Side-chain swaps in an antibody against an XRE family regulator

The antibody Fv in this series covered a mixed surface on an XRE family DNA-binding transcriptional regulator from Bacillales. Strands offered aliphatic and aromatic side chains and an accessible stretch of backbone, while neighbouring helices and loops added further nonpolar spots and charges of both signs. All structures and binding outcomes described here were predicted by computation, and none came from an assay.

Target sequence: MVEMDNVLLICNLRELLSRKNISANKLSHDINERRSTINDLINNKQMDKRQIPARLIAKICIYLDVSPSDLFEIGYNIEKMKNITD

Starting antibody: VH: QVQLQQSGPRLVRPSQTLSLTCAISGDSVSNFIFHWSWIRQSPSRGLEWLGRTRYFSRWKNKYAVSVESRITVNPDTSRNQFTLQLNSVTPEDTALYYCARLLLLEGGSFLILYWGQGTLVTVSS VL: QSALTQPASVSGSPGQSITISCTGTSSNIGEGDYVHWYQQHPDKAPKVLLYEDSKRASGVSSRFSGSKSGNTASLTISGLQAEDQADYHCQSGDDGFRLVFGGGTKLTVL

Here is the predicted structure of the unmutated complex.
Amino acid sequence: MVEMDNVLLICNLRELLSRKNISANKLSHDINERRSTINDLINNKQMDKRQIPARLIAKICIYLDVSPSDLFEIGYNIEKMKNITD
Amino acid sequence: QVQLQQSGPRLVRPSQTLSLTCAISGDSVSNFIFHWSWIRQSPSRGLEWLGRTRYFSRWKNKYAVSVESRITVNPDTSRNQFTLQLNSVTPEDTALYYCARLLLLEGGSFLILYWGQGTLVTVSS
Amino acid sequence: QSALTQPASVSGSPGQSITISCTGTSSNIGEGDYVHWYQQHPDKAPKVLLYEDSKRASGVSSRFSGSKSGNTASLTISGLQAEDQADYHCQSGDDGFRLVFGGGTKLTVL
């Protein structure tokens, strides 16, 4: 069992936008969200502490025609996982 | 400690299907923390990631664009293993094949933690 | 044809320092994607050497260091030793959480 304090969400928004040829600015404009909010998700800023509004997730998923499971993956802070490289 | 043990035929004829198996000990193939992957190595192309499978609520697969029309990675929870099937092989698929355990790190990159022992597969008449 | 460019070979004498470059594009290394390095001795599978640009795997000597600037990551080996003779591979992410490798660099210790 992995230590639960080591888990985090990793956002796949950068790849989804690239595949659909949609800019971050177009997404933020079309779903009525701040560009900084979108850029923080694209860059996975502070995902170990970030709280993401459920409505934001829904708006992105509907706009890009993807499920929430396409938007996120589970990632880990390797330095806190003891002996993972042993 | 996790160990990955590979098996499968070492000679495959062109147009046939290459099939390899990776047996896992010390962990479960359905452990949602890790992704289970196939990687190959040839003198001309170096290391190439082929694809992976991962259990989280359901099985999800991701494949390299270069092989996505021909590849399947299949988990088998009852035997705690996963397989590679690569269809319609040509001599260009001759390579040393590795299975591997991957971890998705902070920032969205995969690290390849453990590698199987390697299986040299030759595709020729 | 590899997405990341490495020199095919590098050589150095025992005690010297050498650097192996790994150059990508704005879509991988240039977007700030982490670079991982693997060491591969003859007839063996690769193993993690450095991860997340500069962090050493367990048991890896401080003679190995990594850095990244722009589209280029660098692996530096100081105080070269005979056992450092191996192939070195860089790896980053690509679109869709895909993985891409450099072509590999053969290090010869003369």
């Amino acid at each position: 069992m992995v230590e639960m304090d080591n888990v985090l969400l990793i956002c796949n928004l950068r790849e989804l936008l690239s595949r659909k040829n949609i800019s971050a600015n177009k997404l933020s404009h079309d779903i009525n969200e701040r560009r900084s909010t979108i850029n923080d998700l694209i860059n996975n800023k502070q995902m170990d502490k970030r709280q993401i509004p459920a409505r934001l997730i829904a708006k992105i998923c509907i706009y890009l025609d993807v499920s929430p499971s396409d938007l996120f993956e589970i990632g880990y802070n390797i330095e806190k996982m003891k002996n993972i490289t042993d | 400690q996790v160990q990955l043990q590979q098996s499968g035929p070492r000679l495959v004829r062109p147009s046939q299907t290459l099939s390899l198996t990776c047996a896992i000990s010390g962990d479960s193939v359905s452990n949602f923390i890790f992704h289970w992957s196939w990687i190959r190595q040839s003198p001309s192309r170096g290391l190439e990631w082929l694809g992976r499978t991962r259990y989280f609520s359901r099985w999800k697969n991701k494949y390299a664009v270069s092989v996505e029309s021909r590849i399947t990675v299949n988990p088998d929870t009852s035997r705690n293993q996963f397989t590679l099937q690569l269809n319609s092989v040509t001599p260009e698929d001759t390579a040393l094949y590795y299975c591997a355990r991957l971890l998705l790190l902070e920032g969205g990159s995969f690290l390849i933690l453990y590698w199987g022992q390697g299986t040299l597969v030759t595709v020729s008449s | 044809q590899s997405a990341l460019t490495q020199p095919a070979s590098v050589s150095g004498s025992p005690g010297q320092s050498i650097t192996i470059s790994c150059t990508g594009t704005s879509s991988n290394i240039g977007e700030g994607d982490y670079v991982h390095w693997y060491q591969q001795h003859p007839d063996k599978a690769p193993k993690v050497l450095l991860y997340e640009d500069s962090k050493r795997a367990s048991g890896v000597s401080s003679r190995f260091s990594g850095s990244k600037s722009g589209n280029t990551a660098s692996l530096t080996i100081s105080g070269l030793q005979a056992e450092d003779q191996a192939d070195y591979h860089c790896q980053s992410g690509d679109d869709g959480f895909r993985l891409v490798f450099g072509g590999g660099t053969k290090l010869t210790v003369l």

Residues are numbered sequentially along each chain, without an antibody numbering scheme. At the start, heavy-chain residues 103 to 106 of CDR-H3 lay across target L8, I10, E73, G75, Y76 and I78.

1. Light-chain R98Y replaced a CDR-L3 arginine that had no persistent contact with the target. The swap was predicted to be damaging relative to the starting design. The variant could not be placed reliably on the target, so contacts offered no explanation, and arginine stayed.

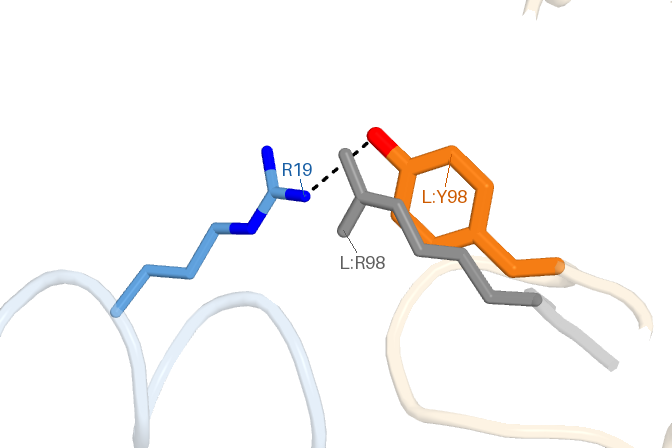
Light-chain R98Y is shown with the old side chain in gray, the new one in orange and target R19 in blue. Each close-up shows one of several predicted models, with close polar atoms joined by dashes; the text goes by what most predictions agree on, which may be fewer bonds.

2. Light-chain Y51N removed a framework ring that rested on target I78. It was predicted to be tolerated, with no real change, and was not kept. Asparagine only grazed I78, the hydrogen bond from light-chain S58 to target D86 disappeared, and heavy-chain K62 no longer sat near the like charge of target R19. The ring appeared dispensable.

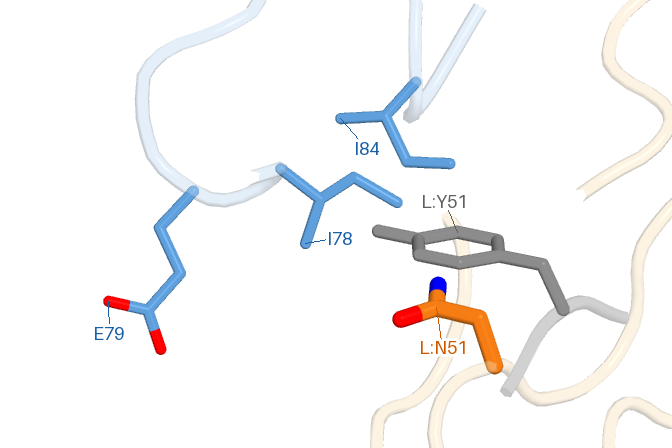
Light-chain Y51N is shown with target I78, E79 and I84.

3. Light-chain G93R put a long, basic side chain in place of a CDR-L3 glycine with no regular target partner. Predicted to be strongly advantageous, this variant became the best design so far. The arginine lay near target R14, a like-charge pairing that could not explain the gain. The benefit may have been indirect, since light-chain E31 formed a salt bridge with target K45 and heavy-chain K62 left the vicinity of target R19.

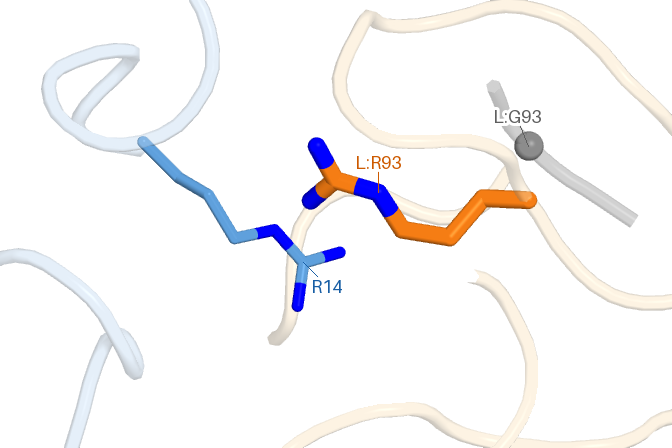
Light-chain G93R is shown with target R14.

4. Light-chain E31R + Y51H + S58T altered a CDR-L1 glutamate that touched target N43 and paired with K45, the tyrosine on target I78, and a CDR-L2 serine hydrogen-bonded to target T85 and D86. The set was predicted to be tolerated but brought no gain and was dropped. R31 gave up the salt bridge, hydrogen-bonded to target N43 and lay against target R14 despite their shared charge. H51 still met target I78, and T58 bonded to target T85. Gains and losses may have cancelled.

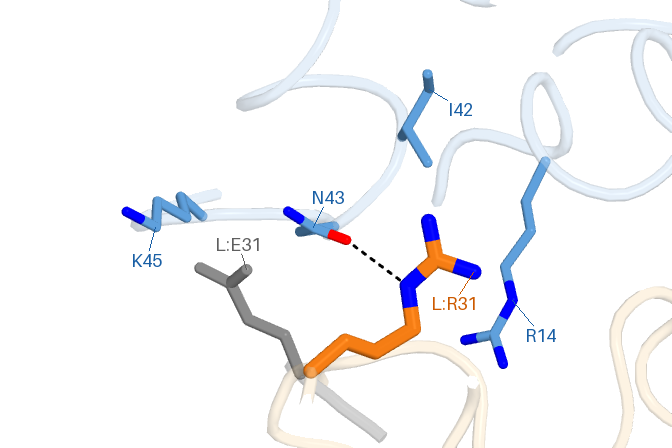
Light-chain E31R is shown with target R14, I42, N43 and K45.

5. Heavy-chain G108I + light-chain Y51I + light-chain G96K changed residues that, respectively, brushed target I10, rested on I78 and brushed E15. The combination was predicted to be severely damaging and was discarded. No dependable bound structure emerged. Because position 51 had accepted other residues, the loop glycines were plausible suspects, though no swap was isolated.

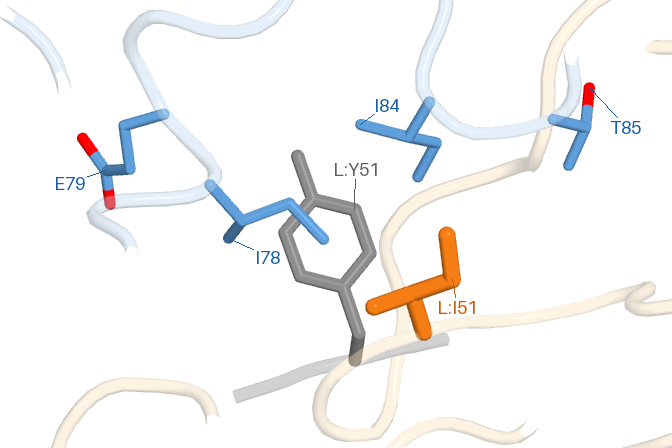
Light-chain Y51I is shown with target I78, E79, I84 and T85.

6. Heavy-chain K60R exchanged basic residues at a CDR-H2 position lacking any lasting target contact. The prediction was neutral, leaving the best design so far unchanged. Arginine also stayed clear of the target, which probably accounted for the indifference.

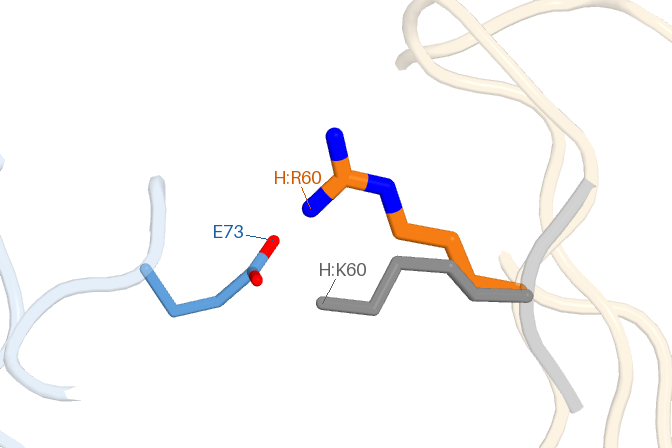
Heavy-chain K60R is shown with target E73.

7. In heavy-chain I33L + L105F + L111D, the original I33 lay against target V2 and Y76, while L105 pressed on target I78 and L111 just reached it. These swaps were predicted to be highly damaging together, and none was retained. The binding arrangement became uncertain. A bulky ring or a carboxylate beside nonpolar I78 could have been responsible, as could the altered branching at position 33.

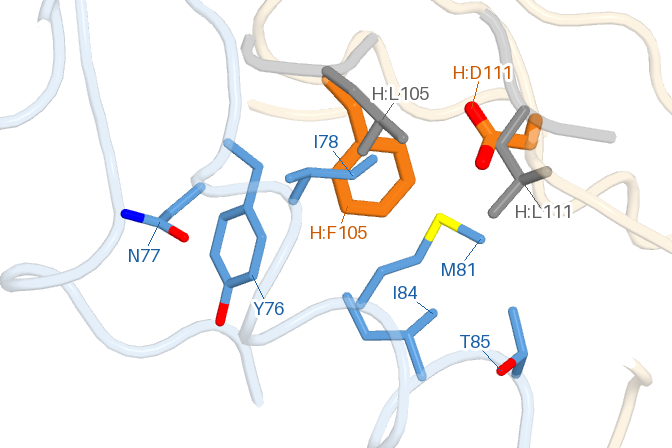
Heavy-chain L105F + L111D is shown with target Y76, N77, I78, M81 and I84.

8. Heavy-chain F32Y added a hydroxyl to a CDR-H1 ring that sat on target V2. It was predicted to be tolerated, without earning a place. Tyrosine left V2 and skimmed target Y76, suggesting that the original contact contributed little.

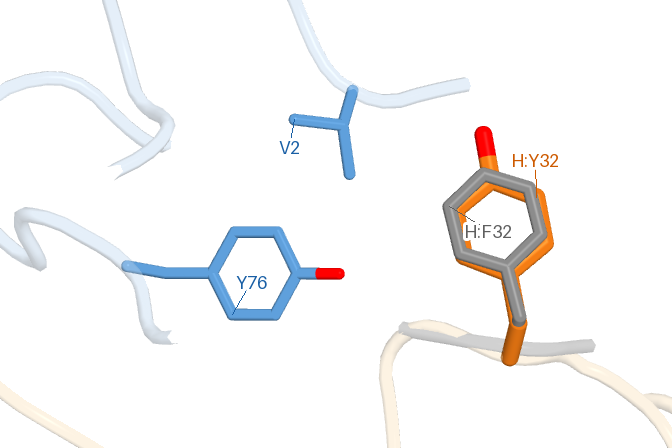
Heavy-chain F32Y is shown with target V2 and Y76.

9. Light-chain S27R lengthened a CDR-L1 residue in glancing contact with target R14. Essentially no change was predicted, and serine remained. Arginine only brushed target R14 and S18, while light-chain E31 lost its packing against target N43. The added charge apparently found no useful partner.

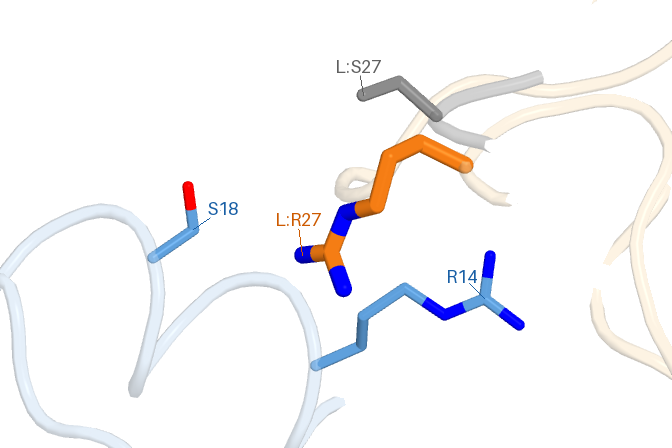
Light-chain S27R is shown with target R14 and S18.

10. Light-chain D94E extended by one methylene a CDR-L3 aspartate that lightly touched target R14. This was predicted to be damaging and was rejected. Glutamate made no sustained target contact. So faint a lost contact hardly explained the result; the shorter acid may have suited the loop better.

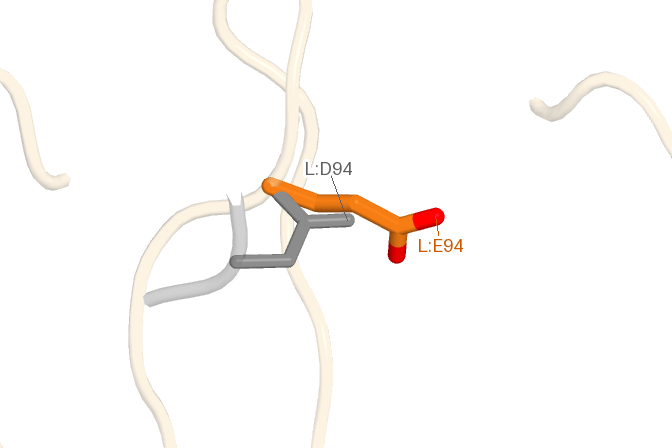
Light-chain D94E is shown with no target residue near enough to be drawn.

11. Heavy-chain L105I moved the branch point of the CDR-H3 side chain lying on target I78. The swap was predicted to be advantageous and joined light-chain G93R in the best design so far. Isoleucine made light contact with target I10, Y76 and I78, while light-chain E31 lost its contacts with target N43 and K45. The contacts did not explain the gain, but beta branching may have favored an extended backbone beside the target strand.

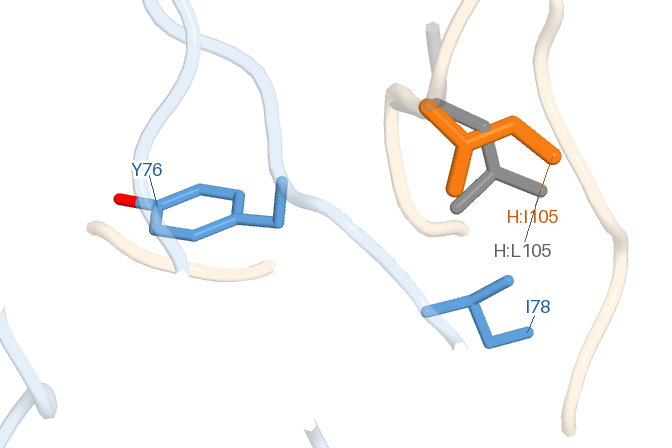
Heavy-chain L105I is shown with target Y76 and I78.

12. Light-chain F97N substituted a small amide for a CDR-L3 ring that covered target I10 and N12. It was predicted to be tolerated, about level with the best design so far, and was set aside. Asparagine grazed target N12 and E15. Light-chain D95 lost packing against target R14 and S18, while heavy-chain L104 gained contact with target E73, perhaps in compensation.

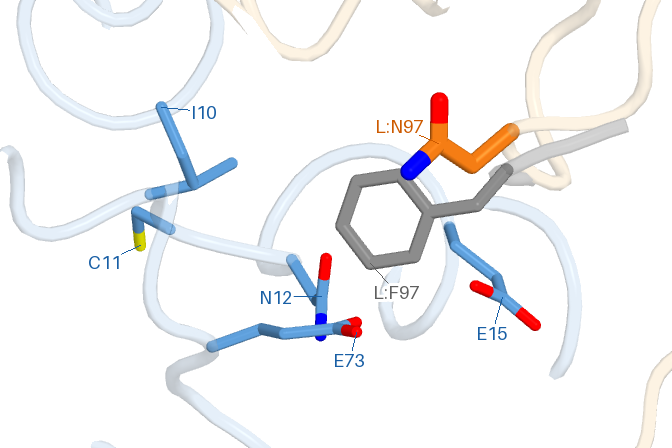
Light-chain F97N is shown with target I10, N12, E15 and E73.

13. Heavy-chain G108L + heavy-chain L113W + light-chain F97H replaced the glycine skimming target I10, a leucine on target I84 and the ring over target I10 and N12. A severely damaging effect was predicted, and the set was abandoned. The complex could not be modelled with confidence. As in trial 5, a large side chain had replaced G108, hinting that CDR-H3 needed glycine there, although tryptophan crowding target I84 was also possible.

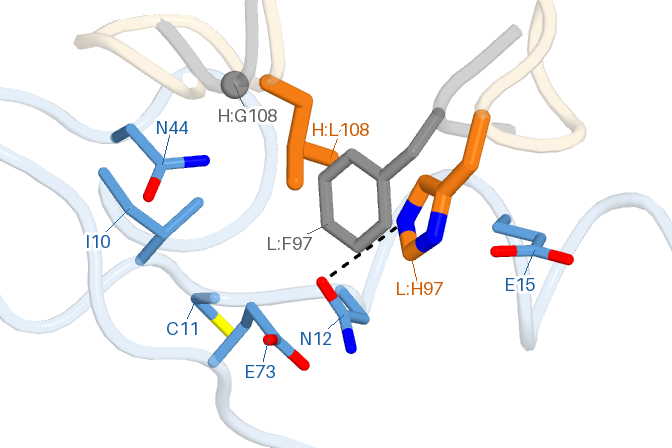
Light-chain F97H + heavy-chain G108L is shown with target I10, N12, E15, N44 and E73.

14. Heavy-chain H35Y enlarged a CDR-H1 residue that had no stable target contact. It was predicted to be tolerated with no net benefit, so histidine stayed. Tyrosine just reached target E73 and I74, and heavy-chain R54 gained a hydrogen bond to the backbone of I74. These additions were presumably too marginal to matter.

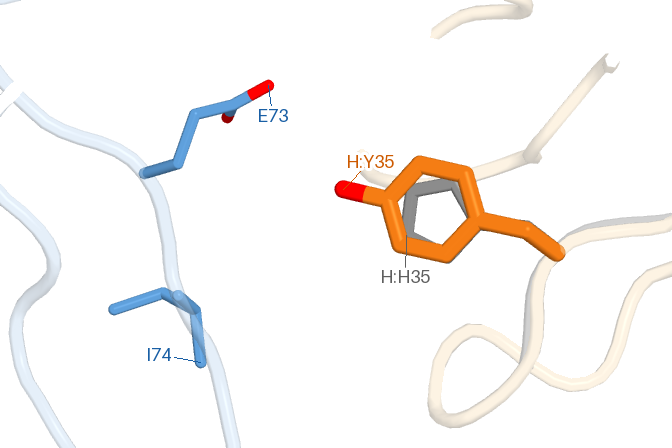
Heavy-chain H35Y is shown with target E73 and I74.

15. Heavy-chain F32S + heavy-chain E106T + light-chain F97N changed the ring on target V2, a glutamate lying on target L8 near the like-charged D48, and the ring on target I10 and N12. Together they were predicted to be advantageous and were carried forward. S32 had no lasting contact, and N97 brushed target E15. T106 kept the L8 contact, shed the repulsion and made a backbone hydrogen bond to target Y76, as the starting design had. Among other shifts, heavy-chain L104 gained contact with target E73, light-chain E52 no longer sat near target E79, and light-chain D95 lost a backbone bond to target E15. Since F97N alone had been neutral, threonine was a plausible source of the gain, but no variant isolated it.

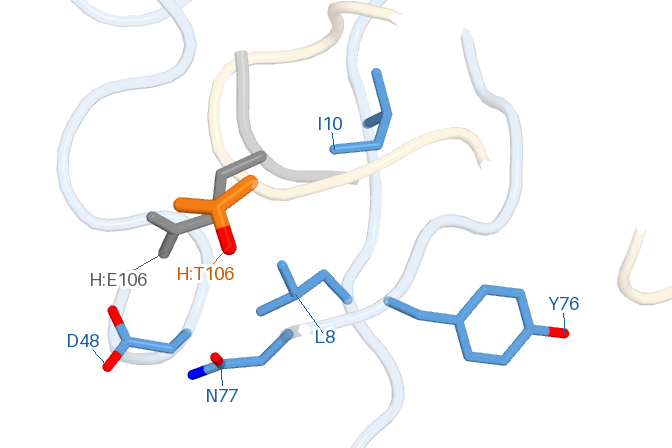
Heavy-chain E106T is shown with target L8, I10, D48, Y76 and N77.

The best design overall came from trial 15 and carried heavy-chain F32S + L105I + E106T with light-chain G93R + F97N. Its predicted binding ranked far above that of the start, and its interface was modelled with confidence.

Final antibody: VH: QVQLQQSGPRLVRPSQTLSLTCAISGDSVSNSIFHWSWIRQSPSRGLEWLGRTRYFSRWKNKYAVSVESRITVNPDTSRNQFTLQLNSVTPEDTALYYCARLLLITGGSFLILYWGQGTLVTVSS VL: QSALTQPASVSGSPGQSITISCTGTSSNIGEGDYVHWYQQHPDKAPKVLLYEDSKRASGVSSRFSGSKSGNTASLTISGLQAEDQADYHCQSRDDGNRLVFGGGTKLTVL

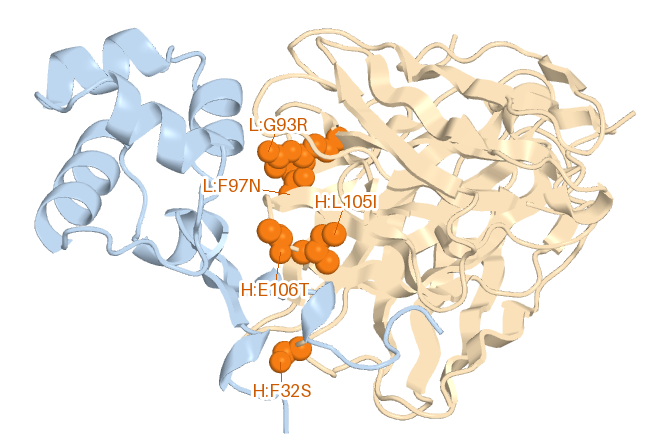
The final complex is shown with the target in pale blue, the antibody in pale orange and the side chains that differ from the start as orange spheres.

For this target, the predictions favored a largely nonpolar CDR-H3 laid along the strands. Heavy-chain L103, L104, I105 and T106 covered target L8, I10, G75, Y76 and I78, with L104 and T106 bonding to the Y76 backbone. The best design had uncharged, beta-branched residues at 105 and 106. Around them, hydrophobic heavy-chain side chains completed the cover: I33 on target V2 and Y76, F56 on target I74, and F34 and L113 on target I84.

At the polar margins, light-chain D33 and D95 paired with target R14, light-chain K55 with target E79, and heavy-chain K62 with target E15, although these residues were never varied. The predictions also preferred light-chain R93, D94 and R98, for reasons their direct contacts left unclear. Rings at heavy-chain 32 and light-chain 51 and 97 appeared optional. The changes to avoid were light-chain D94E and R98Y and, on the weaker evidence of combined swaps, added bulk at heavy-chain 105, 108 or 113 and an acid at heavy-chain 111.